# Shaping a minibinder for a RepL domain protein

The starting design is a 72-residue minibinder that sets two strands and two helices against a plasmid replication protein RepL domain-containing protein from Streptomycetaceae. Every structure and outcome here is computed, and none is measured.

Target: MLYSPQPKPYHFTGARHLNLSQELQSQLWRFRLTATARDVLDHLTVTHDEDGTVTVTQTALAAYFGCSQTKVQRALRQLARHHFVWKVRNGRYQLNPLYAYRFSSRKHAALLARLGETTLTTHRIVIPLPGSKDAR

Starting design: DEERILVLWAFPFERNGEPRALMSFGFFSERELREEGERVKRRVESLSDEEYEEFAREYREESLRRLREAVR

In silico complex, binder last:
């Protein structure tokens, strides 16, 4: 009564919402993010805690990327303008869970429910598209 | 008067005491987002767990299809 275990190359617990995130990632070029803004966004995507937040100073980010604090500040401002991230308090940032979340789909749903519909509406991510104002 | 925009959104709700959410991607006005949210919440309240899982899968697949059509 033995089965032969087969290697699993990778198991995605949240594969469904990851597919939606992959489609958004394919459209990221439309936001015209600076290199520093993209570096910061990628960093937050892989370092956030289960609440989707990162506790980090702009000085620490600047040291990590080897750039000025002014570049980090502008990067965070650009990300916030498009609602990829928002400041919860000084040194603590919420990565928008609509964009990315690195834990289980159950924890993802719990985070979305805790943030609530009003917060998610306020921080919806709008894709810049040519002619997006047309009623086609 | 409201302009349709291509937006990523989520409709959070509770099912059987557990938090759930359906994510959507598509062209919506703010009014359409509110109406869709109400429609989704009503629909999922009437479903069994098996029906809910199938509905959620189909909903996600339709959202992906709409995104691909919108960005062609």
């Amino acid at each position: 009564m033995l089965y032969s275990p087969q290697p699993k190359p990778y198991h995605f617990t949240g594969a469904r919402h990851l597919n939606l995130s992959q489609e958004l990632q394919s459209q990221l070029w439309r936001f015209r993010l600076t290199a520093t803004a993209r570096d910061v966004l990628d960093h937050l995507t892989v370092t956030h805690d289960e609440d989707g937040t990162v506790t980090v100073t702009q000085t620490a980010l600047a040291a990590y990327f080897g750039c000025s604090q002014t570049k980090v500040q502008r990067a965070l401002r650009q990300l916030a303008r498009h609602h990829f991230v928002w400041k919860v308090r000084n040194g603590r940032y919420q990565l928008n869970p609509l964009y990315a979340y690195r834990f289980s789909s159950r924890k993802h749903a719990a985070l979305l429910a805790r943030l609530g519909e009003t917060t998610l509406t306020t921080h919806r991510i709008v894709i810049p598209l040519p002619g997006s104002k047309d009623a086609r | 008067d409201e302009e349709r925009i291509l937006v990523l959104w989520a409709f959070p709700f509770e099912r059987n005491g557990e938090p759930r959410a359906l994510m959507s991607f598509g062209f919506f006005s703010e009014r359409e987002l509110r109406e869709e949210g109400e429609r989704v919440k009503r629909r999922v309240e009437s479903l069994s767990d098996e029906e809910y899982e199938e509905f959620a899968r189909e909903y996600r697949e339709e959202s992906l299809r709409r995104l691909r059509e919108a960005v062609r």

On binder strand 1, L6 and L8 form backbone hydrogen bonds with target I127 and I125. On strand 2, M23 and F25 rest against target L98 and I127. Helix 1 pairs E30 with target R124, while helix 2 runs along target R16, E23 and Q27.

Each mutant is built from the best design so far, called the parent. Residues belong to the binder unless marked as the target's.

## 1. P12E, F25Y, E53H, L67H

Is this mutant predicted to bind more strongly or more weakly than the parent?

Result: More weakly. In the parent, P12 meets target A113, E117 and L120, F25 covers target I127, E53 pairs with target R16, and L67 touches target E23. The mutant cannot be placed reliably. Added polarity at three packing sites may contribute, but no swap is tested separately.

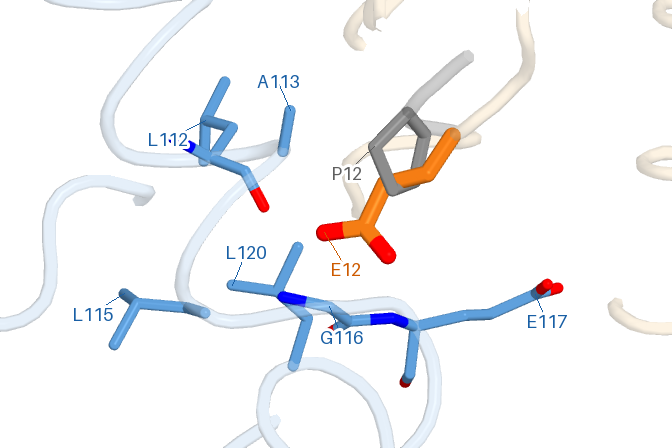
P12E overlaid on the parent's pose near target A113, E117 and L120, with the old side chain gray, the new one orange and target residues blue. The close-ups each come from a single predicted structure, whose polar contacts are dashed; the text follows the consensus of the predictions, so the two can differ.

## 2. L6Q, P19S, F27Y, R68L

Do these swaps improve predicted binding?

Result: No, they set it back. The parent's L6 nestles against target I127 and L129, P19 meets target A110, F27 grazes target L129, and R68 pairs with target E23. No dependable pose emerges. More polar strands and the removal of a salt-bridging charge are both plausible costs.

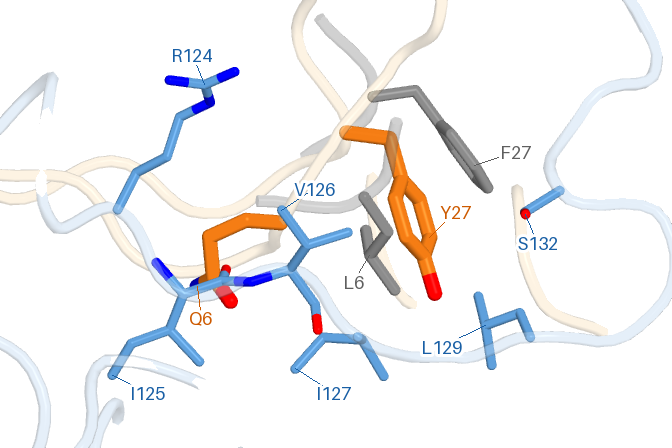
L6Q and F27Y overlaid on the parent's pose near target I127 and L129.

## 3. P19M, R20M

What verdict describes the predicted effect on binding?

Result: Decline. On the parent's strand 2, P19 sits against target A110 and R20 brushes target A109. Flexible methionines replace a rigid ring and a positive charge, but the mutant's position is too uncertain to show which matters.

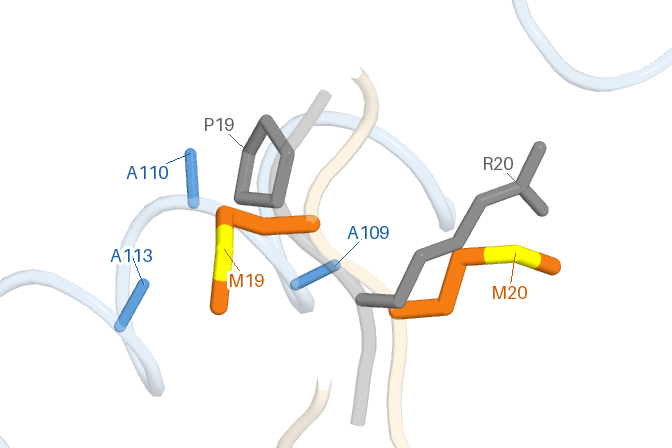
P19M and R20M beside target A109, A110 and A113.

## 4. I5V, A10I, E30L, L33P

Is this mutant expected to bind more tightly than the parent?

Result: No, predicted binding is weaker. Before the swaps, I5 contacts target V126, A10 contacts target L112, and E30 pairs with target R124, which L33 just reaches. The new contacts are uncertain. Proline lacks a backbone hydrogen-bond donor and may disrupt helix 1, though the other swaps could contribute.

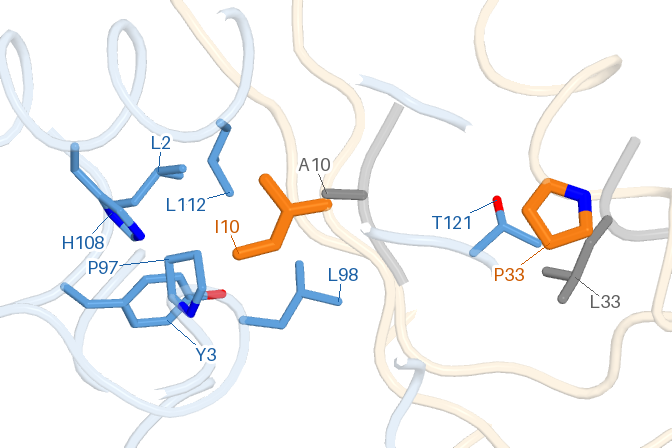
A10I and L33P with target L98, L112 and T121.

## 5. V71Y

Does V71Y make a stronger or weaker binder in the prediction?

Result: Weaker. V71, at the end of helix 2, fits against target Q27 and L129. Tyrosine may be too bulky for that spot, although there is no trustworthy pose to confirm it.

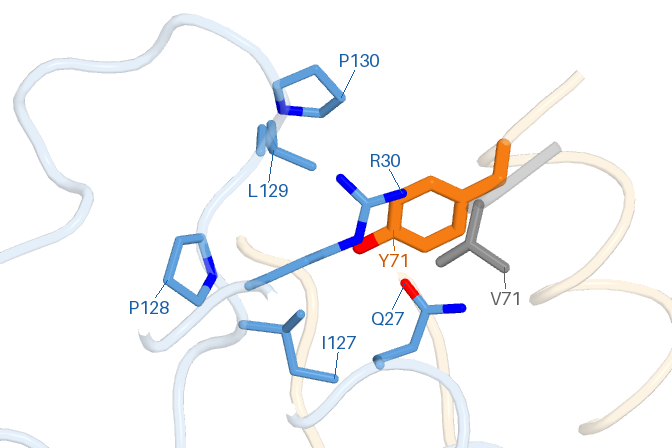
V71Y near target Q27, R30 and L129.

## 6. G37I, K41R

Does this pair improve modelled binding?

Result: Yes, greatly. On helix 1, G37 has no stable target contact and K41 only skims target E117. After the swaps, I37 lightly touches target E117 and T121, and R41 forms a salt bridge with that glutamate. Elsewhere, P12 and V71 gain contacts while W9 and A10 lose some.

Arginine's broad charged group may reach the glutamate better, and replacing glycine may steady the helix. Their shares cannot be separated, and both carry forward.

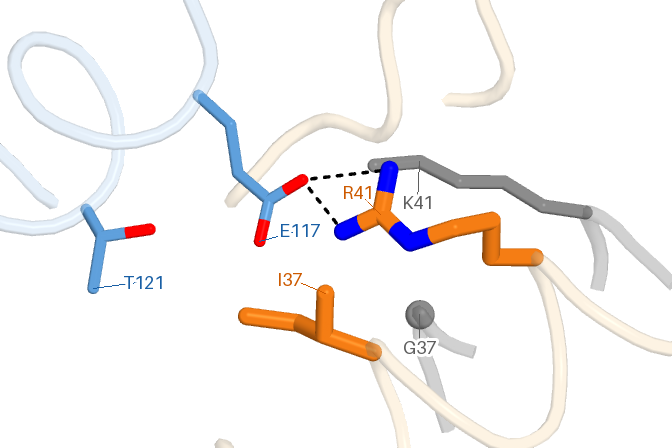
G37I and K41R with target E117 and T121.

## 7. P12V, R20M

What is the computed consequence for binding?

Result: Decline. P12 on strand 1 nestles among target L112, A113, G116, E117 and L120, of which valine keeps only A113. M20 also loses the faint contact R20 makes with target A109. Proline's ring probably fits this patch better, though the swaps are not isolated.

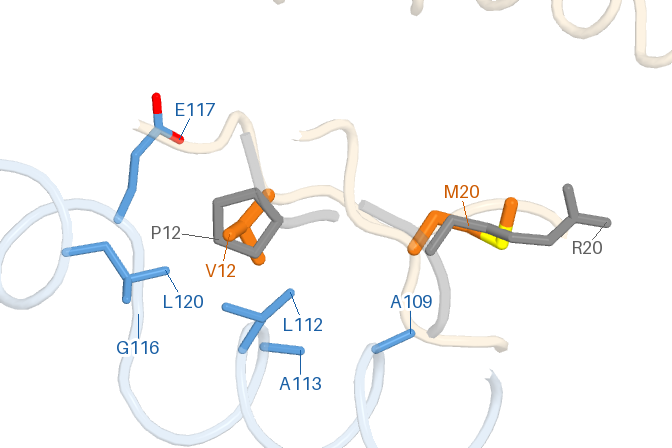
P12V and R20M near target A109, A113, E117 and L120.

## 8. M23F

Is the M23F mutant predicted to hold the target more tightly?

Result: No, far less tightly. M23 on strand 2 lies against target L98, and the mutant has no reliable placement. Both side chains are hydrophobic, so shape is the likely issue: methionine can bend into spaces that exclude a rigid ring.

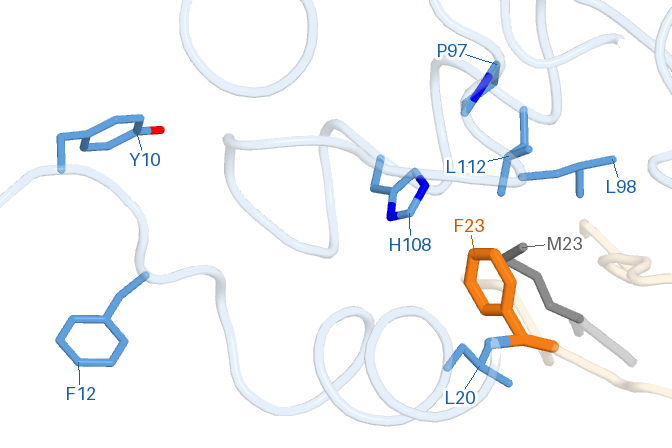
M23F among target L20, P97 and L98.

## 9. I5L

Does I5L strengthen or weaken predicted binding?

Result: It weakens it. Either residue contacts target V126. Farther along strand 1, W9 gains target L120 and T121, while P12 loses target G116, E117 and L120. The local contact does not explain the decline, but the strand may sit differently.

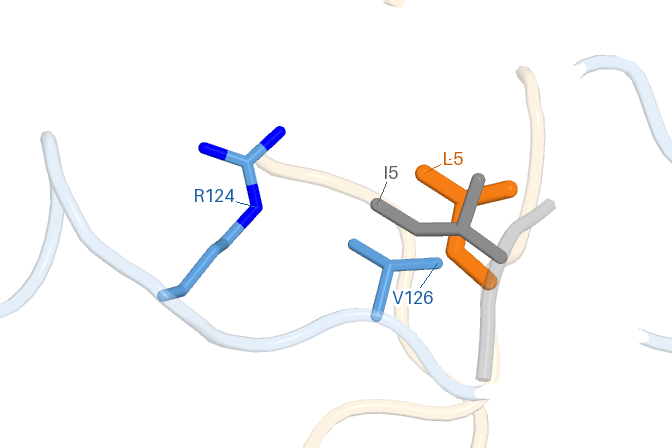
I5L beside target R124 and V126.

## 10. F27L

Is F27L an improvement in computed binding?

Result: Yes, an improvement. F27 on strand 2 presses against target L129, whereas the smaller leucine only grazes it. That lighter contact does not account for the gain. This mutant becomes the parent.

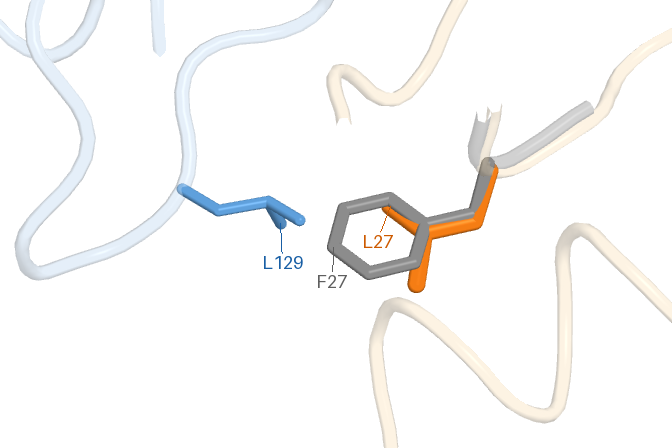
F27L beside target L129.

## 11. I5W, E18Y, R20V, L67N

Which word sums up the predicted change in binding?

Result: Decline, and a steep one. In the parent, I5 meets target V126, E18 pairs with target R106, R20 brushes target A109, and L67 lies against target E23. With no credible pose, tryptophan's bulk, the removed charges and the shorter, polar N67 all remain possible causes.

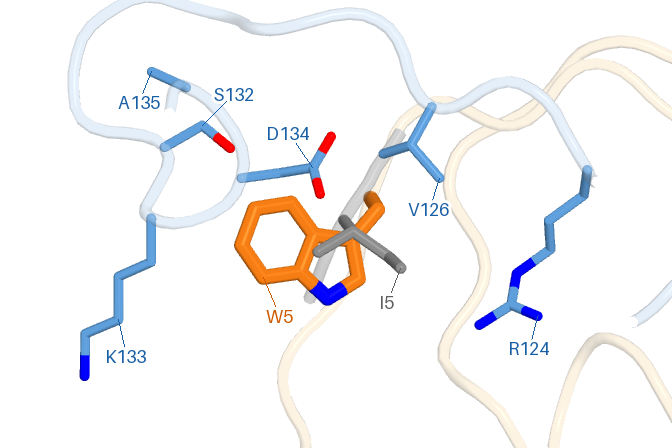
I5W near target R124, V126 and K133.

## 12. P19V, E30N

Does this mutant bind more tightly in the model?

Result: No, modelled binding is far weaker. P19 contacts target A109 and A110, but valine keeps only the first. N30 makes a hydrogen bond to target R124 in place of a salt bridge. Strand 1 also rearranges: I5 and W9 gain contacts, while L8 loses packing against target I125 and P12 loses target G116 and L120. Poorer seating of the strands may be responsible, through either swap.

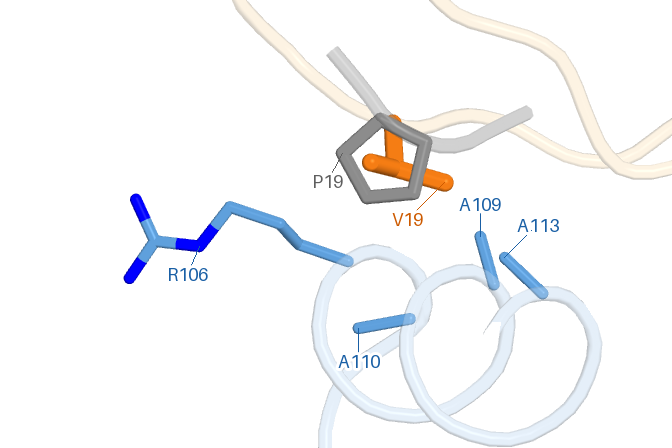
P19V beside target A109 and A110.

## 13. L67Y

Is the L67Y mutant expected to be a stronger or weaker binder?

Result: Much weaker. L67 on helix 2 rests on target E23. Tyrosine keeps that contact, reaches target Q27 and I127, and hydrogen-bonds to the backbone of target E23 and L24. However, F25 loses target I127 and L64 loses target E23. The large ring seems to win its contacts by displacing useful neighbors.

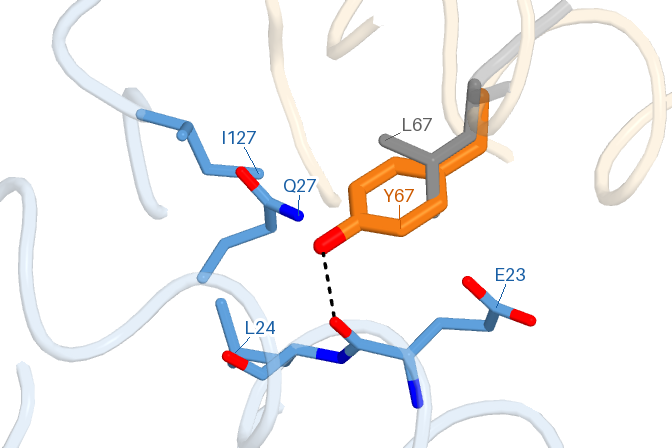
L67Y among target E23, L24, Q27 and I127.

## 14. A10W, E18Y, P19I, F25K

Do these swaps amount to better predicted binding?

Result: No, a large regression. The parent's small A10 lightly touches target L98, L112 and L120. E18 pairs with target R106, P19 meets target A109 and A110, and F25 covers target L20 and I127. The mutant's pose is unresolved. Crowding by tryptophan and a lysine charge in a hydrophobic patch are among the possible causes.

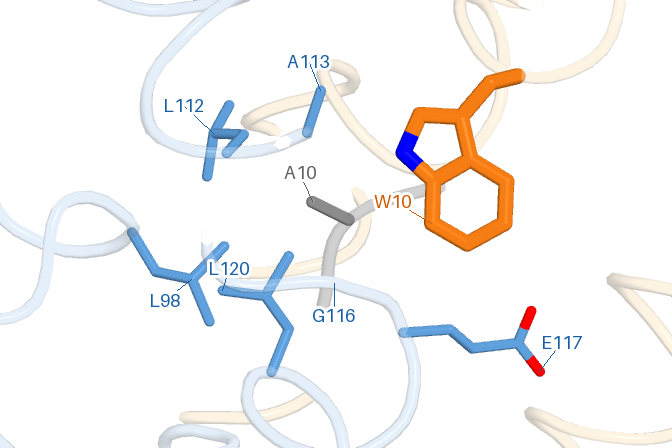
A10W overlaid on the parent's pose near target L98, L112 and L120.

## 15. I5E, W9F, L33I, V71L

What is the expected effect on binding?

Result: Improvement. E5 retains the contact with target V126, and positions 9 and 33 still touch the target only lightly. L71 keeps target Q27 but lets go of target R30. Elsewhere, R60 gains a hydrogen bond to the backbone of target R16, and E30 loses its salt bridge to target R124. These mixed changes single out no cause. All four swaps carry forward.

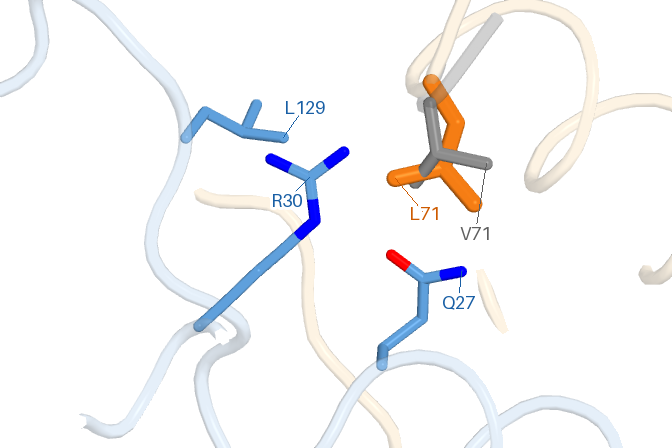
V71L with target Q27, R30 and L129.

## 16. F11I, E30L

Is this mutant predicted to bind more tightly than the parent?

Result: Yes, more tightly. Position 11 has no lasting target contact before or after. E30 only brushes target R124, and L30 brushes target T121 as well. Meanwhile, E5 gains a salt bridge to target R124 and F25 reaches target E23, although P12 loses target L112, A113 and G116.

Removing E30 may leave the arginine freer to pair with E5, but F11I could also contribute. Both swaps are kept.

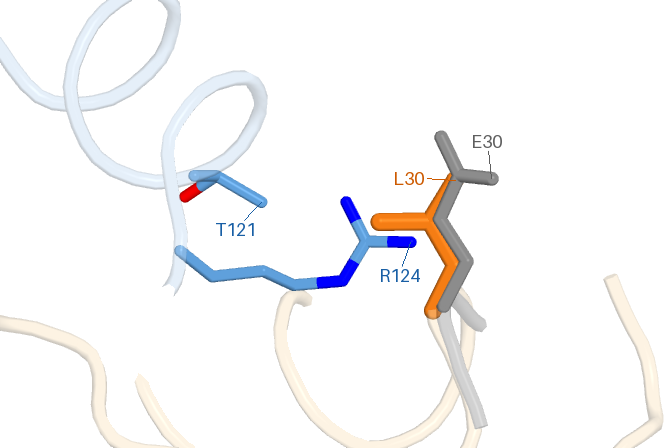
E30L beside target T121 and R124.

## What this target wants

Mutant 16 is the best design, with far better predicted binding than the start. It carries I5E, W9F, F11I, F27L, E30L, L33I, G37I, K41R and V71L.

Final design: DEERELVLFAIPFERNGEPRALMSFGLFSLREIREEIERVRRRVESLSDEEYEEFAREYREESLRRLREALR

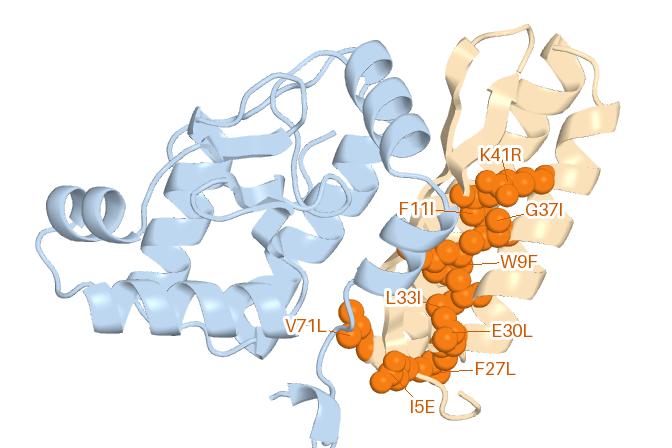
The final complex, with the target pale blue, the binder pale orange and side chains that differ from the start as orange spheres.

The predictions favor backbone pairing of L6 and L8 with target I127 and I125, supported by hydrophobic side chains that fit. These include flexible M23 against target L20 and L98, aromatic F25 against target I127, and small A21 against target L112. Leucines at 64, 67 and 71 line target E23 and Q27, and leucine is preferred to phenylalanine at 27.

Around this core, the favored design matches charges, with R41 and neighboring I37 facing target E117, and E5 facing target R124. It also keeps P12 and P19. Every mutant replacing either proline fares worse, though always alongside other swaps.

The predictions argue most directly against aromatic rings at 23, 67 and 71, and against leucine in place of isoleucine at 5. Polar replacements at 6, 25 and 67 look unfavorable too, on the weaker evidence of combined swaps. A side chain that adds contacts can still lower predicted binding, so check what its neighbors lose.